The starting design was a nanobody set against a mostly helical patch of a YdhG-like domain-containing protein from unclassified Chloroflexota. All structures and binding outcomes described here were computed, not measured in a laboratory.

Target sequence: MNTHSITSGYSEEIRSLFDAARKRILDILPDCKEEWDFQAGLLGFCLADGYKGTIFTLMPAKGHVTFGFYNGGSLSDPHHLLEGTGKVHRHIKLRTVEQLNSAGFFHLLVTALDASKVRLGV

Starting nanobody: QVQLVESGGGSVQPGESLRLSCQASGRIFSILMMAWYRQAPGKQRELVARIFGDGYTGYGDSAWGRFTISRDNTRNTVYLQMTSLNVEDTAVYYCNGWITPDSDPDRIYNYWGRGTQVTVSS

In silico complex, binder last:
């Protein structure tokens, strides 16, 4: 299987946004492991083995890319960007590259990375 | 093309203050985060302070209560005001930045300065 099988049924706009989000994560986490979950239809970004080793996820949808945050309910989110009500997972529905490039989104990415490194002992 | 240049390091006595400066130069589209790290001999590099593009600040444990990070956006310069210095603060202090250059406005890159020496001795 290759990276396009998760996004192959989506519009060019969604595939491009997915790729941009993926590149942004790899810019800040060049040594993370990418784990393609074709049954769930998502890409996980991991610093350790197992579900608790996952930091971020990307899942394409018809009108957005769901950018997931493991343990997102416990993150500092001063700009109130995170959606969802669970304590383990939260997400942001990305619809534009401008959202991805915002200072508030970058702040949240770095905060989530720091929290995950503490949690995982890395 | 983009460069980070530190200044303001030097030798001081315990209890004194010092202000470090870091100027980001080159063709810059946006600055997402600027930070100060330090590395003492035989130790790992550690975060001292950071300031995000949205103005939010964070401090490492060693800096809490004694150091202040600030920014002058008109000069693309960040400062580290250090007070109540002690011998354990002796280190090379590095400027770090996550910056989008004008030449590639869709990407972010991590830049490091060469470092500036701070020596605290009686």
């Amino acid at each position: 299987m290759n990276t396009h099988s998760i996004t192959s049924g989506y519009s060019e706009e969604i595939r491009s946004l997915f790729d941009a989000a993926r590149k942004r994560i790899l810019d800040i986490l060049p040594d993370c492991k990418e784990e393609w979950d074709f049954q769930a239809g998502l890409l996980g970004f991991c610093l350790a083995d197992g579900y608790k080793g996952t930091i971020f996820t990307l899942m394409p949808a018809k009108g957005h890319v769901t950018f997931g945050f493991y343990n997102g309910g416990s993150l500092s989110d001063p700009h109130h960007l995170l959606e969802g009500t669970g304590k383990v997972h939260r997400h942001i529905k990305l619809r534009t590259v401008e959202q991805l490039n915002s200072a508030g989104f970058f702040h949240l990415l770095v905060t989530a990375l720091d929290a995950s490194k503490v949690r995982l002992g890395v | 093309q983009v460069q980070l240049v530190e200044s303001g390091g030097g030798s001081v006595q315990p209890g004194e203050s010092l202000r470090l400066s870091c100027q980001a130069s080159g063709r810059i589209f946006s600055i997402l985060m600027m930070a100060w790290y330090r590395q003492a001999p035989g130790k790992q590099r550690e975060l001292v302070a950071r300031i995000f593009g949205d103005g939010y600040t964070g401090y490492g444990d060693s800096a809490w209560g004694r150091f202040t990070i600030s920014r002058d956006n008109t000069r693309n310069t960040v400062y580290l005001q250090m007070t109540s210095l002690n011998v354990e603060d002796t280190a090379v202090y590095y400027c770090n930045g996550w910056i989008t250059p004008d030449s590639d406005p869709d990407r972010i890159y991590n830049y490091w300065g060469r470092g500036t020496q701070v020596t605290v001795s009686s």

Residues are numbered sequentially along each chain, not by an antibody scheme. The binder's Leu32 and Met33 (CDR1), Phe52 (CDR2), and Trp98 and Ile108 (CDR3) gathered around the target's Phe106. In CDR2, Arg50 formed a salt bridge with target Asp114, Asp54 hydrogen-bonded to target His79 and His107, and Tyr56 lay against that same His107. In CDR3, Asp106 made a backbone hydrogen bond to target Arg24, and Arg107 paired with target Asp27.

## Design 1: CDR2 and CDR3

R50L+W98E+D106M gave a much poorer predicted binder than the start. No reliable pose emerged, so the new contacts are unknown. Leucine cannot replace Arg50's salt bridge, and glutamate would put a charge where Trp98 had covered the target's Asp27, Ile28 and Phe106. Either could have hurt, as could the change at 106.

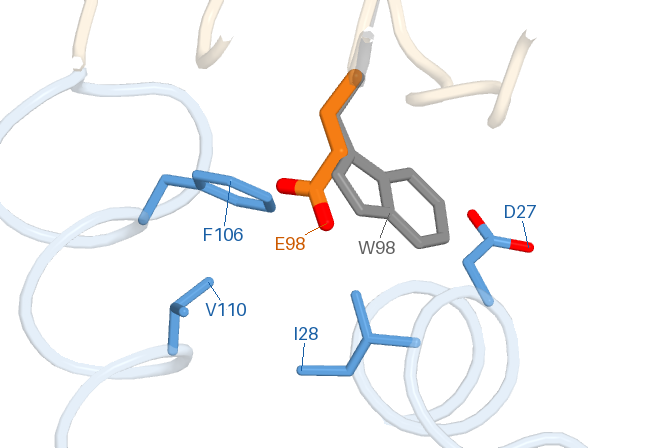
W98E, overlaid on the earlier pose near target Asp27, Ile28 and Phe106, with the old side chain gray, the new one orange and target residues blue. Throughout, dashed lines are the polar contacts of just the one model drawn; the text counts only contacts that most of the models share.

## Design 2: position 56

Y56F made a better predicted binder and became the best design so far. The CDR2 ring kept its contact with target His107 and now also met Pro78. Removing the hydroxyl probably suited the nonpolar surface of that proline.

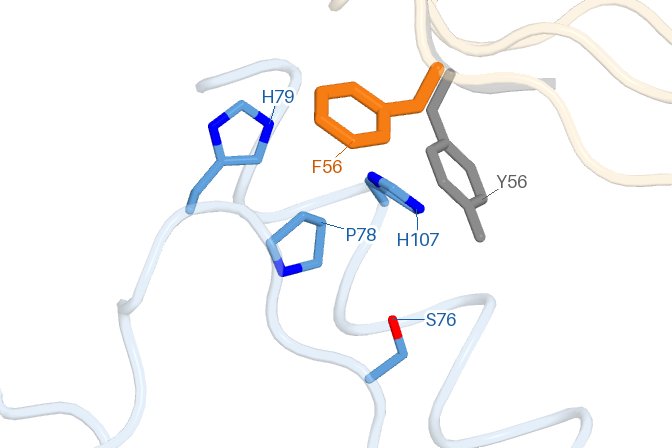
Y56F beside target Pro78, His79 and His107.

## Design 3: positions 50 and 56

With R50S+F56N, the nanobody was a much poorer predicted binder than design 2. It adopted another pose, with Ser50 grazing target Asn101 and Ala103, and Asn56 resting on Asn101. The salt bridge to Asp114 and the ring against Pro78 and His107 vanished together, so their effects cannot be separated.

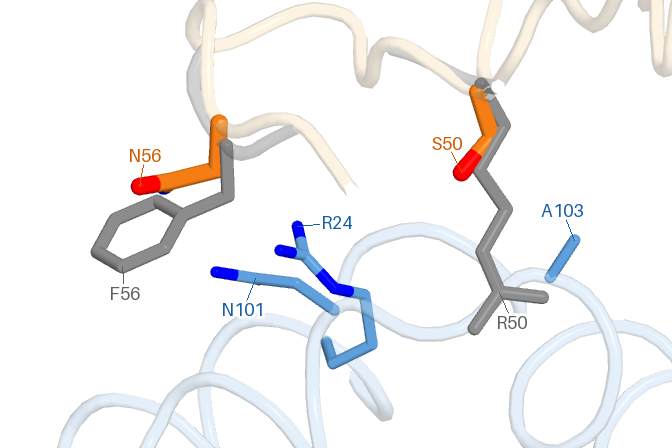
R50S+F56N near target Asn101 and Ala103, with the old binder overlaid on the new pose.

## Design 4: position 50

R50N alone produced a poorer predicted binder than design 2. The pose changed, and Asn50 hydrogen-bonded to the backbone of target Asn101 and touched Ala103 instead of pairing with Asp114. This suggests that arginine's reach and positive charge helped hold the original orientation.

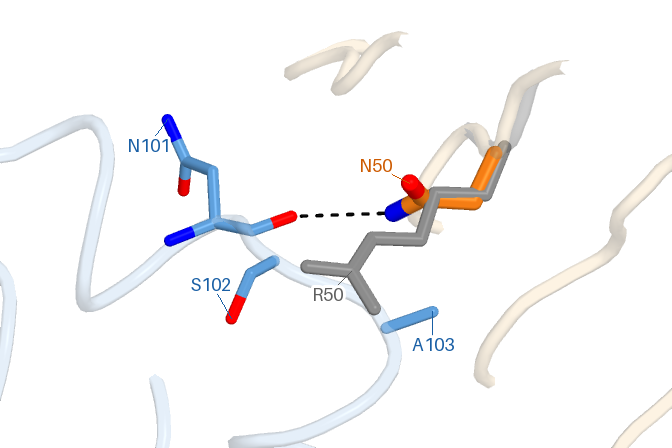
R50N near target Asn101, Ser102 and Ala103, with the old binder overlaid on the new pose.

## Design 5: positions 32 and 106

L32N+D106T yielded a better predicted binder, replacing design 2 as the best design so far. Asn32 lay against target Phe106, as leucine had. In CDR3, Asp106 had only brushed target Arg24 in design 2, whereas Thr106 made a backbone hydrogen bond to it. A better-seated loop could explain the gain, but neither edit was tested alone.

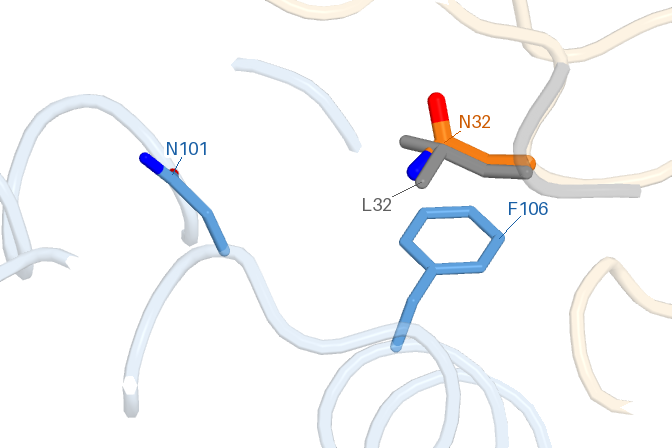
L32N beside target Asn101 and Phe106.

## Design 6: positions 53, 56 and 108

G53I+F56I+I108G was a much poorer predicted binder than design 5. Ile53, like glycine, scarcely reached target Ala103, while Ile56 kept Pro78 but lost His107. Gly108 gave up isoleucine's contacts with target Arg24, Asp27 and Phe106. Despite some gains elsewhere, the binder's Asp54 also sat less snugly against the target histidines, so the damage may have been spread across both loops.

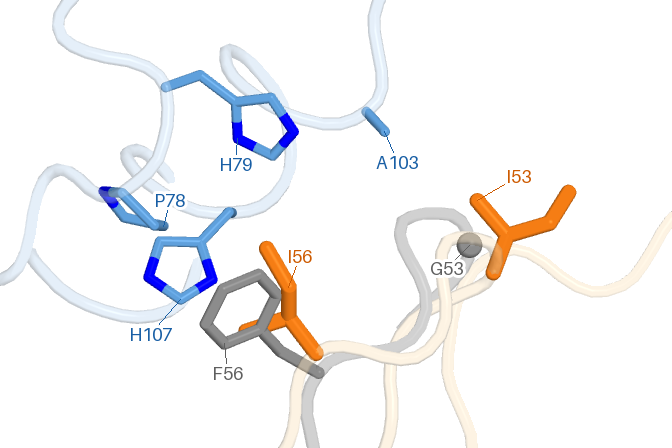
G53I+F56I near target Pro78, His79, Ala103 and His107.

## Design 7: positions 107 and 108

The CDR3 pair R107M+I108V left a much poorer predicted binder than design 5, with no trustworthy pose. Methionine cannot form Arg107's salt bridge with target Asp27, and valine offers less surface than Ile108 had laid against target Arg24 and Phe106. Both are plausible causes.

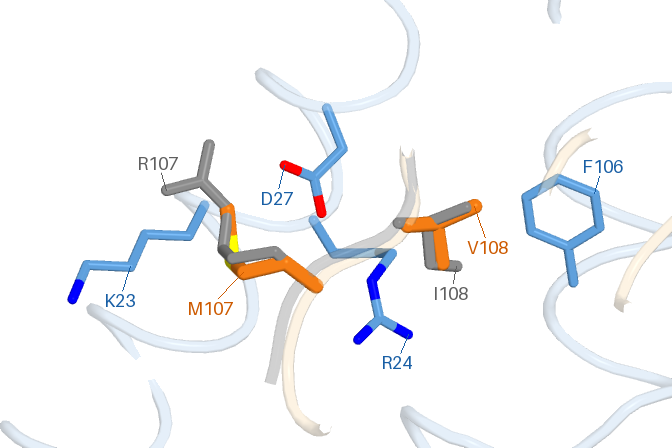
R107M+I108V, overlaid on the earlier pose near target Lys23, Arg24, Asp27 and Phe106.

## Design 8: positions 50, 52 and 53

A much poorer predicted binder than design 5 came from R50H+F52I+G53A. Its placement was too uncertain to read contacts from. Histidine, shorter than arginine and usually neutral, probably made a weak partner for target Asp114. Isoleucine lacked the ring that Phe52 had set against target His107 and Val110, and alanine may have constrained the turn near target Ala103.

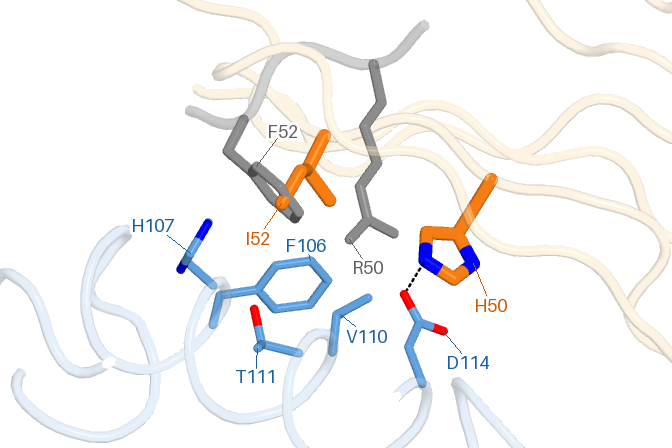
R50H+F52I near target Phe106, His107, Val110 and Asp114.

## Design 9: positions 52, 54 and 106

F52L+D54L+T106S also made a much poorer predicted binder than design 5. The nanobody moved: Leu52 met target Leu113, Leu54 met Asp114, and the Ser106 backbone bonded to that of Ala103 instead of reaching Arg24. Leucine's side chain cannot reproduce Asp54's hydrogen bonds to the target histidines, which may have helped release CDR2.

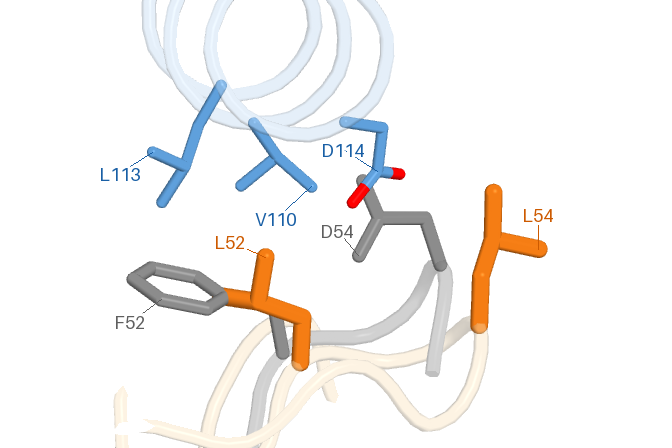
F52L+D54L near target Val110, Leu113 and Asp114, with the old binder overlaid on the new pose.

## Design 10: position 32

The single edit N32I resulted in a much poorer predicted binder than design 5. Ile32 kept target Phe106 and added Asn101, but the binder's Asp54 and Phe56 both lost His107. Leucine had occupied this position earlier, so nonpolar character alone seems an unlikely cause. Isoleucine branches next to the backbone, which may have shifted how the binder sat.

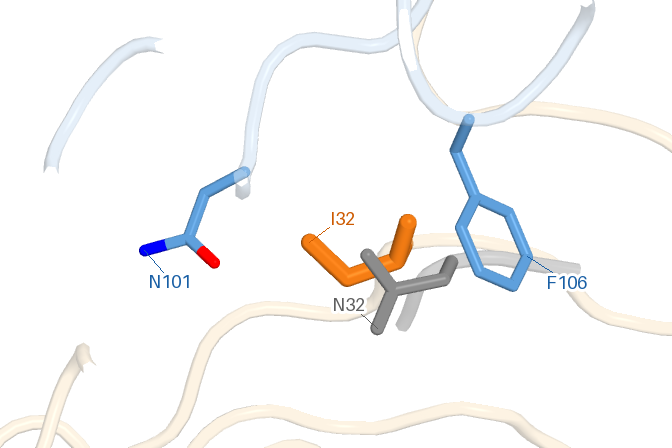
N32I beside target Asn101 and Phe106.

## Design 11: positions 98, 102 and 106

Compared with design 5, W98Y+D102P+T106G was a poorer predicted binder. Tyr98 touched target Ile28 and Phe106 as tryptophan had, and position 102 stayed clear of the target. Gly106 lost the backbone hydrogen bond to target Arg24, and the binder's Asp54 lost its bond to His79. A smaller ring or a more flexible CDR3 might have loosened the fit.

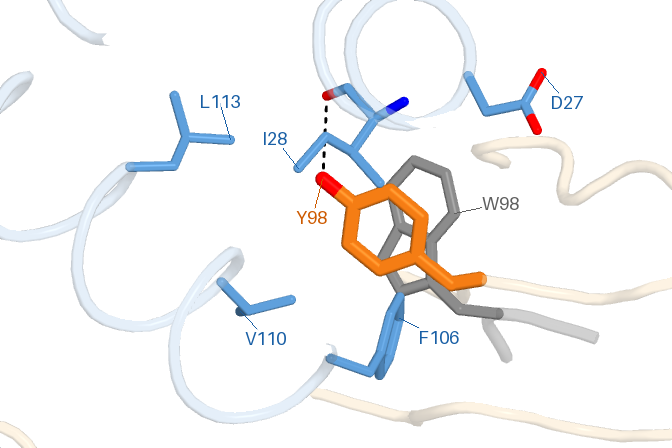
W98Y near target Asp27, Ile28, Phe106 and Val110.

## Design 12: position 101

P101Y by itself gave a much poorer predicted binder than design 5. Neither side chain made lasting contact with the target, so any effect was presumably indirect. The binder's Thr106 lost its bond to target Arg24, and Asp54 nestled less closely against the histidines. New hydrogen bonds from binder Tyr37 and Arg50 to target Asp114 and Thr111, respectively, did not compensate.

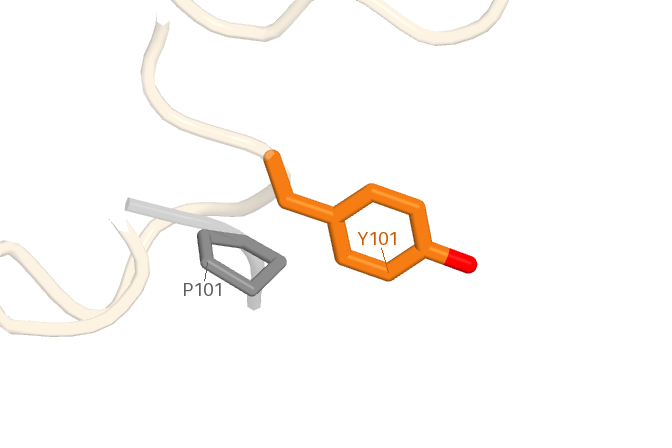
P101Y, with no target residue close enough to be drawn.

## Design 13: positions 106 and 108

T106N+I108P turned design 5 into a much poorer predicted binder. Asn106 preserved the backbone bond to target Arg24. Pro108 still touched target Phe106 but lost Arg24 and the backbone bond to Asp27, consistent with proline having no backbone NH to donate. The binder's Asp54 also let go of target His107.

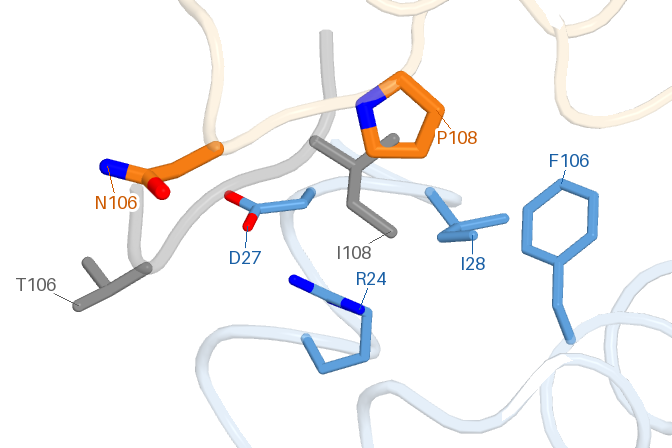
T106N+I108P near target Arg24, Asp27, Ile28 and Phe106.

## Design 14: positions 30, 101 and 102

S30N+P101Y+D102P proved a better predicted binder than design 5 and became the best design so far. None of these positions contacted the target steadily, before or after. Elsewhere, the binder's Met33 and Phe52 closed onto target Phe106, and Pro105 took over from Thr106 in bonding to Arg24.

Since P101Y had hurt alone, its effect evidently depended on context. Proline at 102 may have restored the loop stiffness lost at 101, though a contribution from S30N cannot be excluded.

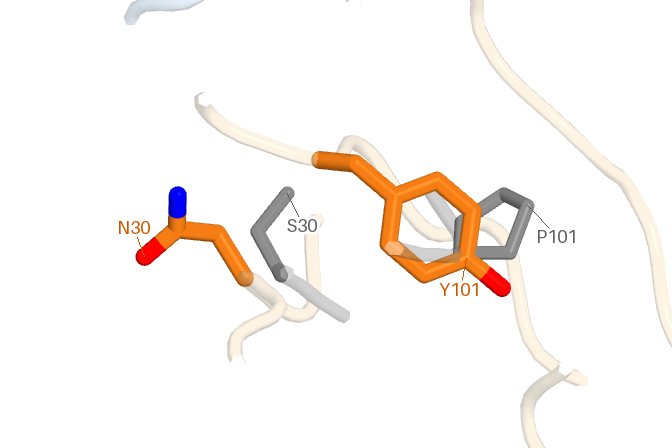
S30N+P101Y, with no target residue close enough to be drawn.

## Design 15: positions 52, 54 and 107

F52L+D54H+R107T was a much poorer predicted binder than design 14. In a changed pose, Leu52 kept only target Val110, His54 left the histidines to skim Asp114, and Thr107 traded Lys23 and Asp27 for faint contact with Asn101 and Ala103. Losing polar anchors in both loops probably let the binder slide.

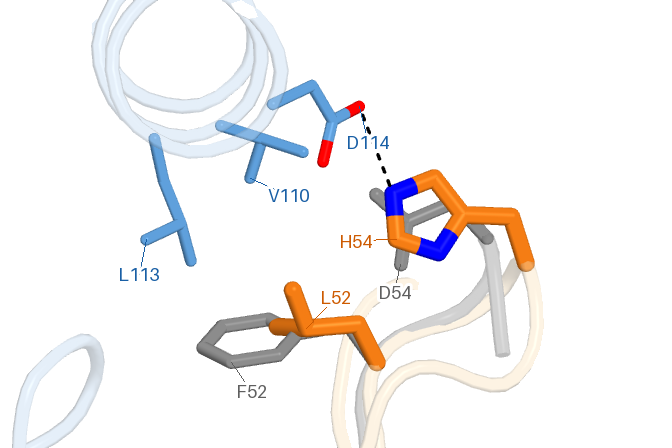
F52L+D54H near target Val110, Leu113 and Asp114, with the old binder overlaid on the new pose.

## What the target favors

Design 14 was the best overall, a far better predicted binder than the start, with a confidently modelled interface. It carried S30N+L32N+Y56F+P101Y+D102P+D106T.

Final nanobody: QVQLVESGGGSVQPGESLRLSCQASGRIFNINMMAWYRQAPGKQRELVARIFGDGFTGYGDSAWGRFTISRDNTRNTVYLQMTSLNVEDTAVYYCNGWITYPSDPTRIYNYWGRGTQVTVSS

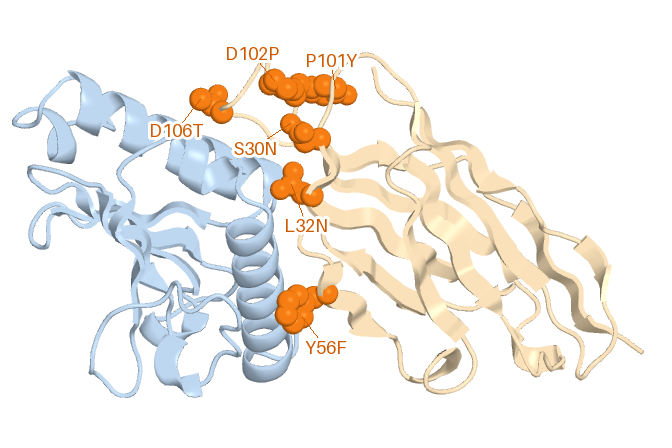
The final complex, with the target pale blue, the binder pale orange and side chains that differ from the start as orange spheres.

The predictions favor a largely nonpolar center around the target's Phe106, supplied by the binder's Met33, aromatic Phe52 and Trp98, and Ile108, whose backbone also bonds to target Asp27. At its edges, they favor asparagine over isoleucine at binder position 32 and phenylalanine over tyrosine at 56, facing target Pro78 and His107.

Around that center, they favor matched polar partners: binder Arg50 for target Asp114, Arg107 for Asp27, Asp54 for His79 and His107, and a CDR3 backbone placed to meet Arg24. Of these side chains, only Arg50 was changed alone, so the case for the others is less direct.

The predictions argue against removing those charges, shrinking the central side chains, putting glycine or proline at 108, or replacing Pro101 with tyrosine in isolation. New contacts are best judged by what they displace, since designs that loosened Asp54's hold on the target histidines were consistently poorer predicted binders.